User: The target is an ATPase from Chitinophaga, and the sequence may cover only one domain of it. The binder is a minibinder of 67 residues.
Target sequence: MANRAKNDTFISRIIRAPRELVFEAWTQPEHLQHWYAPKGCVVHFAYTDIRPGGSTLSCIRNPGSTNKDCWCKTTYLEIVSPEKIVCKLQLADEQGNPISSLEAGMDPDWPTETILTVTFTPEGNNTLFTLHQTVDMALAKRTGAYPSWEQMFDILEAHLQPAHQ
Starting binder sequence: SLSKEEAKEALKEAKAFLEKVKENYSEDMVETVEYIVDKMQQAAENGDAERFKAFRQVLKTILEILQ

Co-folded model of the target and the binder:
């Protein structure tokens, strides 16, 4: 029980935007296009269906790299607007078929699938945001997944600022 | 609505959960749960029932993840 989640990936931060906007950024493809890739990369969605039971198929690309595209299928298990999203992330081929971490060219210890739980709690005009992912935190750090999440949240926050955009 | 007795019991449960988290989980998880419990305490002291319920709800989600 306690041991299963003991070392799972957990990230918490205050995002300087109202939770309705942060939640919208996680559930609207127009927003995801702007922030759902780490610095220097871009995201491509082959399809999006963001509702309970729906799926997205995405690929994060580094324009300066010749490496194969890495696809991810995200299946939404729960969407509780505006407070919580639970989804399953699977490494996939470009048709959305699950593939092993080895086939994807990733660390072989990376799980075939992970469960992601994100929460959005009002903190004044800002949001207490939490992310939990069912993958060992040390593994997420050494593979680059953990720092990629952090970069993406910085981009998300910047995307949501009132600005000349 | 939130009675003083309900808030007191919920805070007692939250603090007990925090102690279990301190024993078993990462420093990042501990810091987050401490933050949430502190915010619940402040909301109770200020009579802010909506804020209290919001932080209690995220704590319940964390507890469900860790079960």
Where on the target does the binder sit?

Reply: It lies mostly across target strands, with a target loop near Lys6 at one edge. Binder Tyr25, in a loop, packs against the target's Ala5 and Lys6. From helix 2, Met29 and Thr32 meet the target's Phe10, while Tyr35 and Lys39 reach its Glu123. From helix 3, Arg51 also pairs with Glu123, and Phe55, Val58, Thr61 and Ile65 cover a largely nonpolar strand surface. Structures and outcomes alike are model predictions here; none of them is an experimental result.

User: Take Y25W+Y35V+A54F first. What is at stake?

Reply: Tyr25 packs on the target's Ala5 and Lys6, Tyr35 hydrogen-bonds to Glu123 and packs on Leu128, and Ala54 lightly meets Thr121 and Pro122. The design is predicted to destabilize the complex severely, so the reference stays as it is. The model no longer places the binder with confidence, which leaves no new contacts to interpret. Nor can the three mutations be told apart.

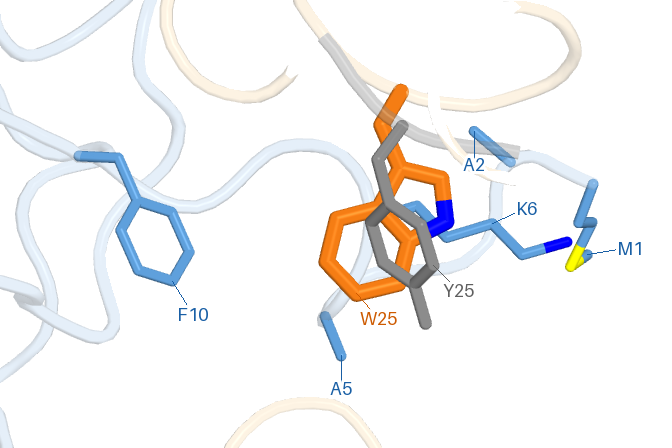
Y25W in close-up, with the old side chain gray, the new one orange and the target's Ala5, Lys6 and Phe10 in blue. Throughout, dashed lines are the polar contacts of just the one model drawn; some don't hold up in repeat predictions, and the text doesn't count them.

User: And Y25L alone, on the same starting binder?

Reply: This swaps the aromatic ring over Ala5 and Lys6 for a smaller aliphatic side chain. Predicted affinity falls sharply, and the reference is kept. Again the binding pose is too uncertain to read contacts from. One inference is that leucine lacks the ring and hydroxyl that let tyrosine suit a lysine.

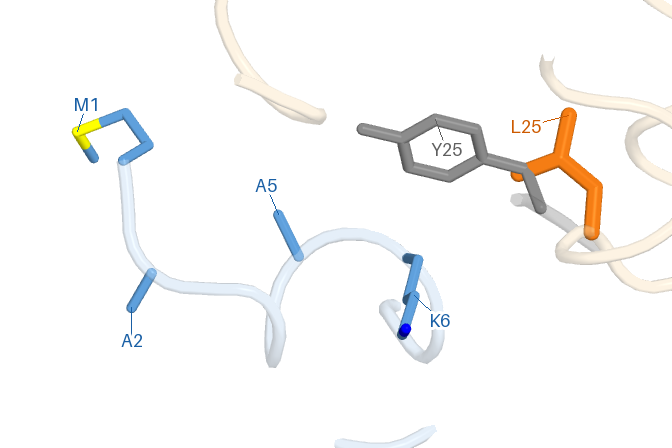
Y25L in close-up, beside the target's Ala5 and Lys6.

User: What about N24D, next door at the end of helix 1?

Reply: Asn24 only grazes the target's Lys6. With aspartate there, the modelled interaction gets much stronger, and N24D joins the reference. The contacts don't show why: Asp24 touches Lys6 just as lightly, and the Lys39 salt bridge with Glu123 even drops out. A negative charge close to a lysine is a plausible source of the gain.

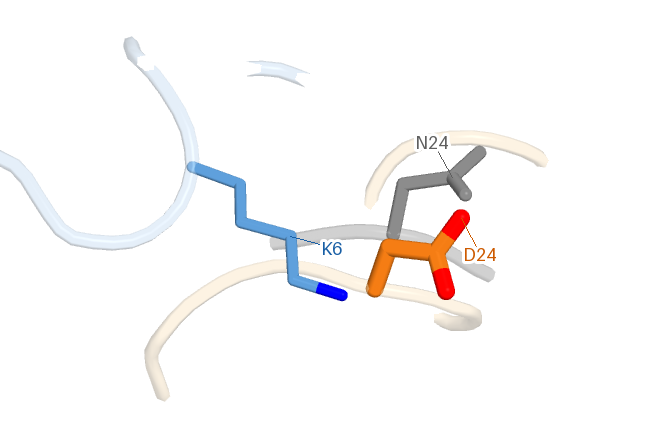
N24D in close-up, near the target's Lys6.

User: Now D28E, which keeps the charge but lengthens the side chain.

Reply: Asp28, on helix 2, hydrogen-bonds to the target's Tyr146. The longer acid is expected to enhance affinity, by a clear but smaller step than N24D, and it is carried forward. Yet Glu28 loses that hydrogen bond and makes only slight contact with Phe10 and Tyr146, so the listed contacts leave the improvement unexplained.

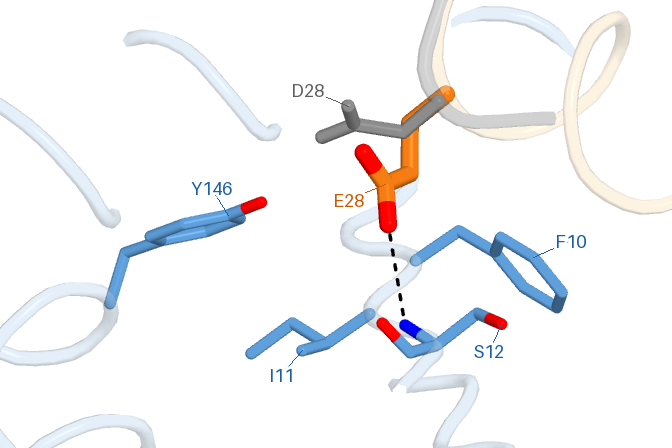
D28E in close-up, with the target's Phe10, Ser12 and Tyr146.

User: Does Y35M work in the middle of helix 2?

Reply: Tyr35 does two jobs, hydrogen-bonding to the target's Glu123 and packing on Leu128. The mutation is predicted to destabilize the complex badly, and the reference keeps its tyrosine. Met35 still packs on Leu128 but loses the hydrogen bond. Lys39 regains its salt bridge with Glu123, evidently without making up the difference. Methionine's lack of a polar group probably matters.

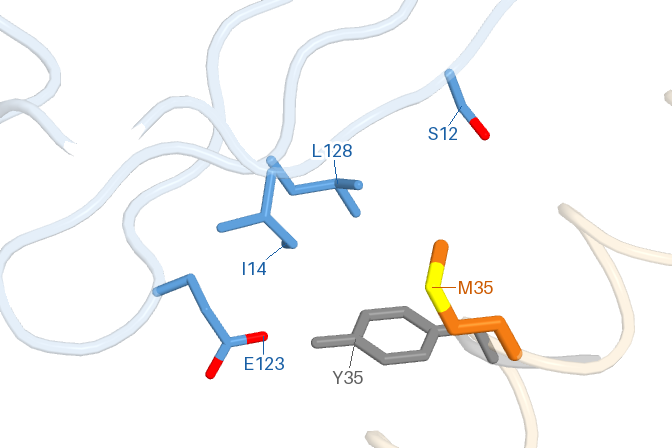
Y35M in close-up, facing the target's Glu123 and Leu128.

User: I36V looks gentler. Ile36 is the next residue along, isn't it?

Reply: Yes, and it makes only light contact with the target's Leu128. Even so, predicted affinity drops steeply, and the mutation is left out. Val36 touches Leu128 about as lightly, while Lys39 gains a salt bridge with Glu123 and Val58 packs on Thr121. These contacts do not account for the loss; valine's smaller size may leave space less well filled.

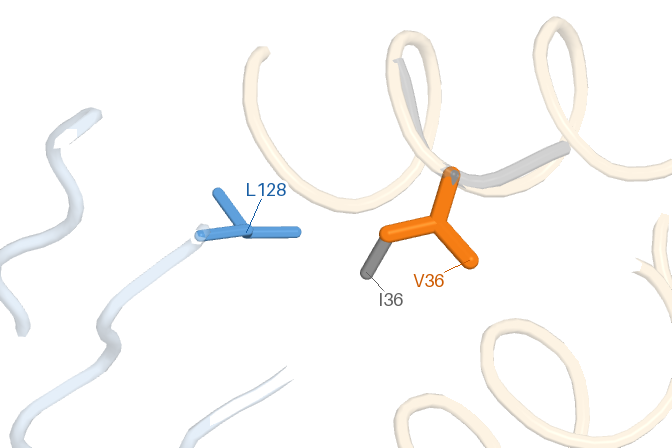
I36V in close-up, with the target's Leu128.

User: Then consider I65L, near the end of helix 3.

Reply: Ile65 packs on the target's Thr117 and His132. Swapping it for leucine leaves predicted affinity about where it was, so the reference does not change. Leu65 keeps both contacts, although Tyr25 loses its packing on Ala5. The two side chains are similar in size and equally nonpolar, which fits the flat result.

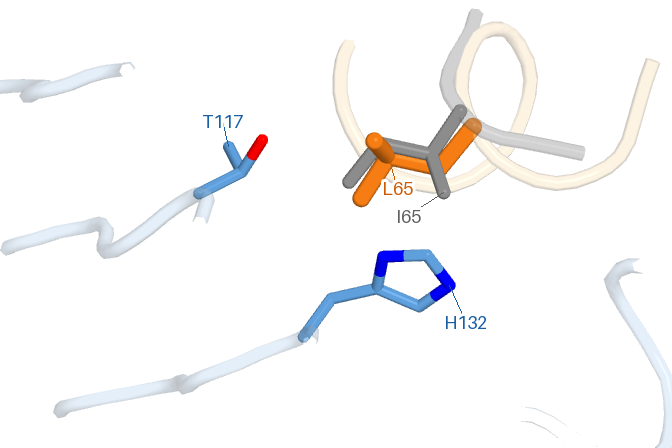
I65L in close-up, against the target's Thr117 and His132.

User: Y35L+Q42E+R51M changes three positions at once. What do they do beforehand?

Reply: Tyr35 bonds to Glu123 and packs on Leu128, Gln42 has no steady target contact, and Arg51 forms a salt bridge with Glu123. The modelled interaction becomes far weaker, so none of the three is adopted. Leu35 retains only the Leu128 packing, Glu42 still touches nothing steadily, and Met51 packs on Pro122 instead. Lys39 now packs on and pairs with Glu123, but the design loses two other polar partners for that acid. The shares of blame cannot be separated.

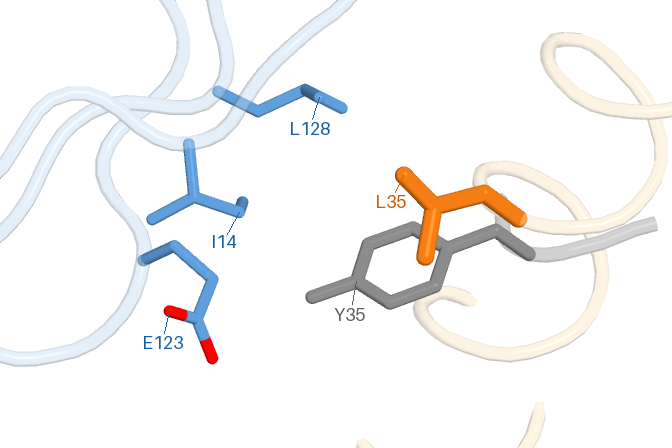
Y35L in close-up, near the target's Ile14, Glu123 and Leu128.

User: Another triple: S26P+K39R+L66V.

Reply: Ser26 brushes the target's Lys6 and Met137, Lys39 lightly meets Glu123, and Leu66 has slight contact with Ala5. Together the mutations are predicted to stabilize the complex, a clear gain, and all three enter the reference. Pro26 packs on Met137, Arg39 both packs on and pairs with Glu123, and Val66 still makes only slight contact. Elsewhere, Asp24 now packs on Lys6 and forms a salt bridge with it, and Ile62 packs on Phe10. Opposite charges fit the new pairings, but no single mutation can claim the gain.

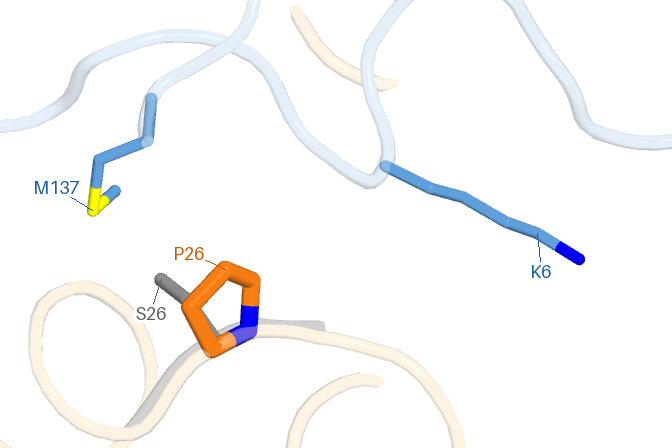
S26P in close-up, with the target's Lys6 and Met137.

User: With that new reference, is Y25L worth revisiting?

Reply: Tyr25 now packs on Lys6 alone. Leucine is again expected to reduce affinity, plainly though less drastically than on the starting binder, and tyrosine stays. Leu25 only skims Lys6, and Asp24 loses both its packing and its salt bridge there. The aromatic residue seems to suit this lysine better than a plain aliphatic one.

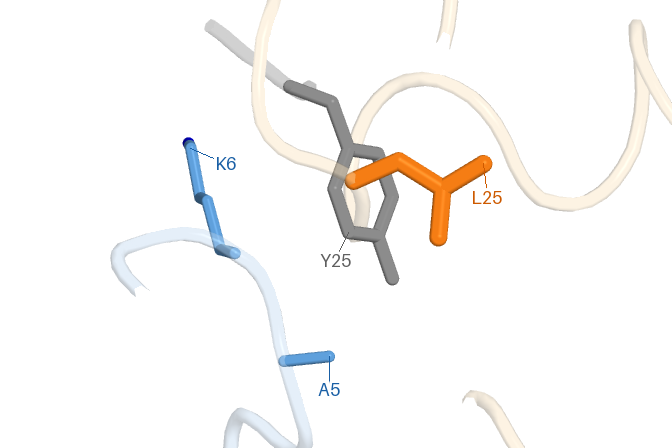
Y25L in close-up on the updated binder, with the target's Ala5 and Lys6.

User: How about A10G+Y25L+V58T?

Reply: Ala10 has no steady target contact, Tyr25 packs on Lys6, and Val58 packs on Thr119. Predicted affinity falls clearly, and the reference holds. Gly10 remains out of contact, Leu25 lightly meets Ala5 and Lys6, and Thr58 hydrogen-bonds to Thr121. Pro26 gains packing on Lys6, but Asp24 loses its packing and salt bridge there, and Ile62 leaves Phe10. Y25L has already looked harmful alone, though this design doesn't isolate it.

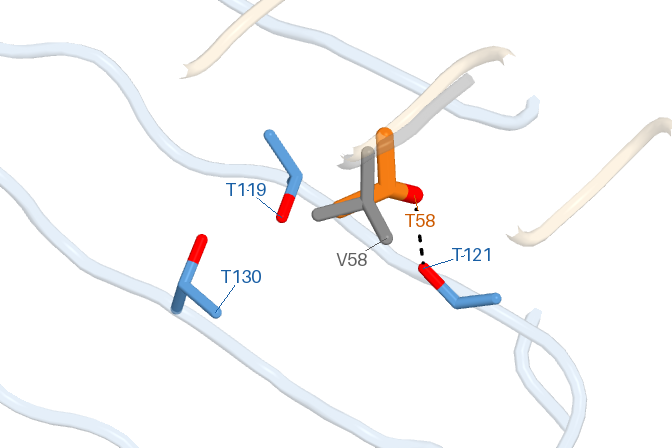
V58T in close-up, with the target's Thr119, Thr121 and Thr130.

User: So what does A10G do by itself?

Reply: Ala10 sits on helix 1, away from any steady target contact. The outcome is level with the reference, which therefore stays. Gly10 touches nothing either, though Arg39 no longer packs on Glu123. A position clear of the interface would be expected to have little direct effect.

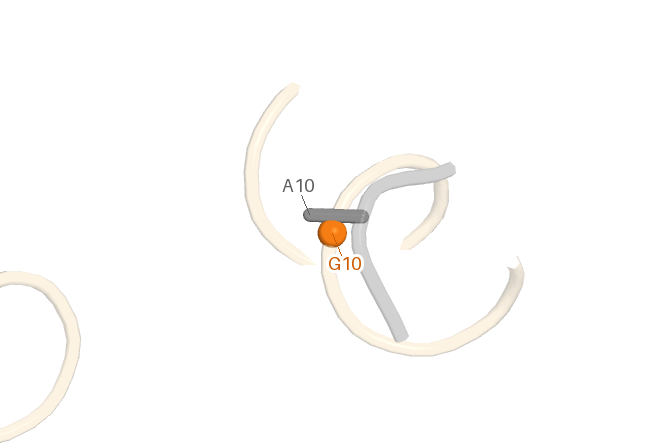
A10G in close-up, with no target residue close enough to be drawn.

User: And A54S, on helix 3?

Reply: Ala54 makes slight contact with the target's Thr121 and Pro122. Predicted affinity barely moves, so alanine is retained. Ser54 has the same light contacts, and its small added hydroxyl appears to be tolerated without helping.

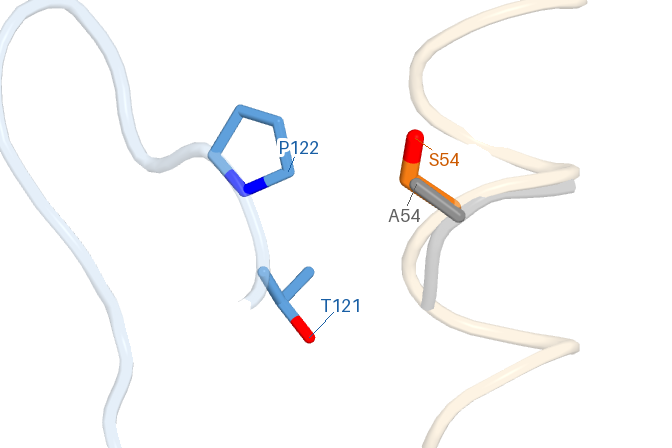
A54S in close-up, beside the target's Thr121 and Pro122.

User: Would V66I, a larger side chain near the end of helix 3, change anything?

Reply: Val66 only grazes the target's Ala5. The model sees no real difference in stability, and valine stays in the reference. Ile66 grazes Ala5 too, so the extra bulk seems to bring no useful new contact.

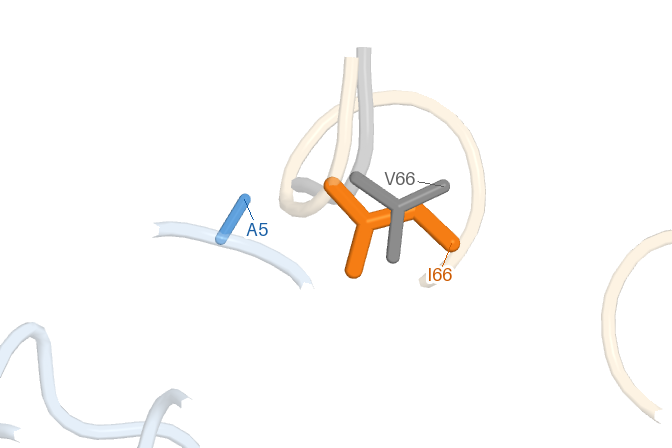
V66I in close-up, near the target's Ala5.

User: What about A10G+Y25L+K60L?

Reply: Tyr25 packs on Lys6, while Ala10 and Lys60 have no steady target contact. The combination is predicted to destabilize the complex, a plain loss, and is not carried forward. Leu25 does pack on Lys6 this time, and Pro26 joins it, but Ile36 gives up its packing on Leu128. Gly10 and Leu60 still make no steady contact. A10G is neutral alone, so suspicion falls on Y25L, with any part played by K60L unresolved.

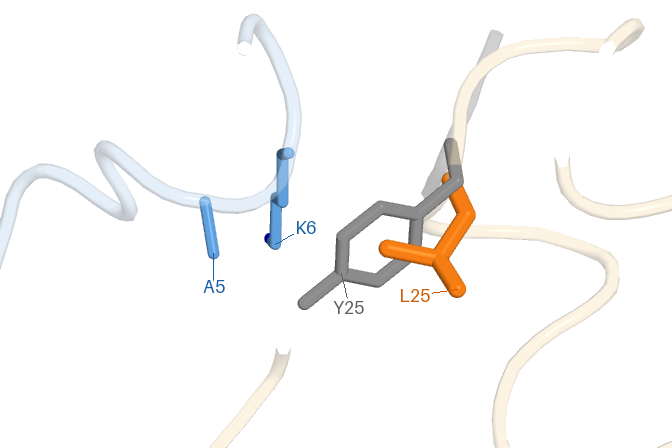
Y25L in close-up from the combined design, with the target's Ala5 and Lys6.

User: And V58T on its own?

Reply: Val58 packs on the target's Thr119. Its replacement leaves the predicted affinity essentially unchanged, so the reference keeps valine. Thr58 trades that packing for a hydrogen bond to Thr121. The two side chains are close in size, and a polar contact seems to offset the lost nonpolar one.

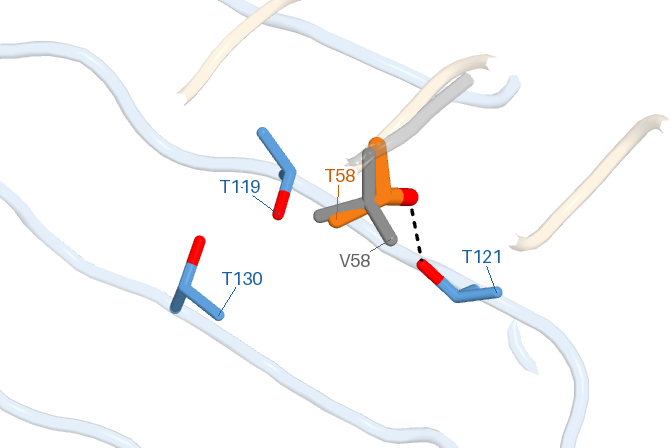
V58T in close-up, among the target's Thr119, Thr121 and Thr130.

User: Which binder comes out best overall?

Reply: It is the reference carrying N24D, D28E, S26P, K39R and L66V, with a far stronger predicted interaction than the starting binder.
Final binder sequence: SLSKEEAKEALKEAKAFLEKVKEDYPEEMVETVEYIVDRMQQAAENGDAERFKAFRQVLKTILEIVQ

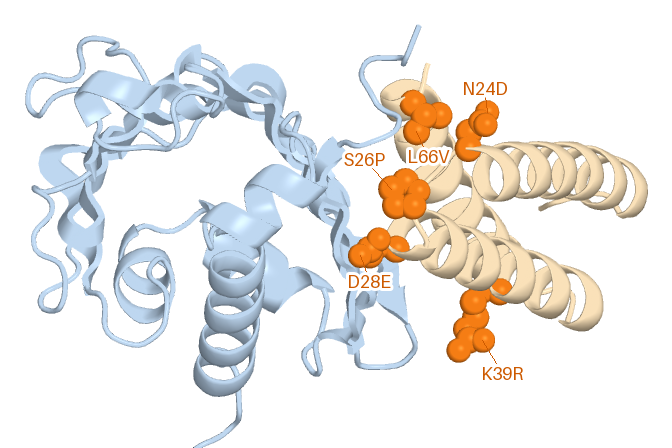
The whole final complex, with the target pale blue, the binder pale orange and the side chains that differ from the start shown as orange spheres.

User: What does this target want from a binder, then?

Reply: The predictions favor acids facing the target's lysines. In the final model Asp24 pairs with Lys6 and Glu28 with Lys141. They also favor keeping Tyr25 over Lys6: leucine loses every time it is tried, twice as the only change, while tryptophan appears only in a failed triple.

Around Glu123, the binder's Tyr35, Arg39 and Arg51 supply a hydrogen bond and positive charge. Position 35 wants a side chain that is both polar and able to pack on Leu128. Methionine fails there alone, and valine and leucine fail in combinations. Replacing Arg51 looks risky, but was never tested by itself.

The nonpolar strand surface calls for well-fitted side chains. Ile36 is best left alone, since even valine is costly, whereas position 65 accepts isoleucine or leucine and position 58 valine or threonine. Met29 and Ile62 pack on Phe10 in the final model, but neither was varied. Positions 10, 54 and 66 tolerate the small changes tried singly, so they offer little leverage. Above all, avoid giving up the aromatic residue at 25 or the tyrosine at 35.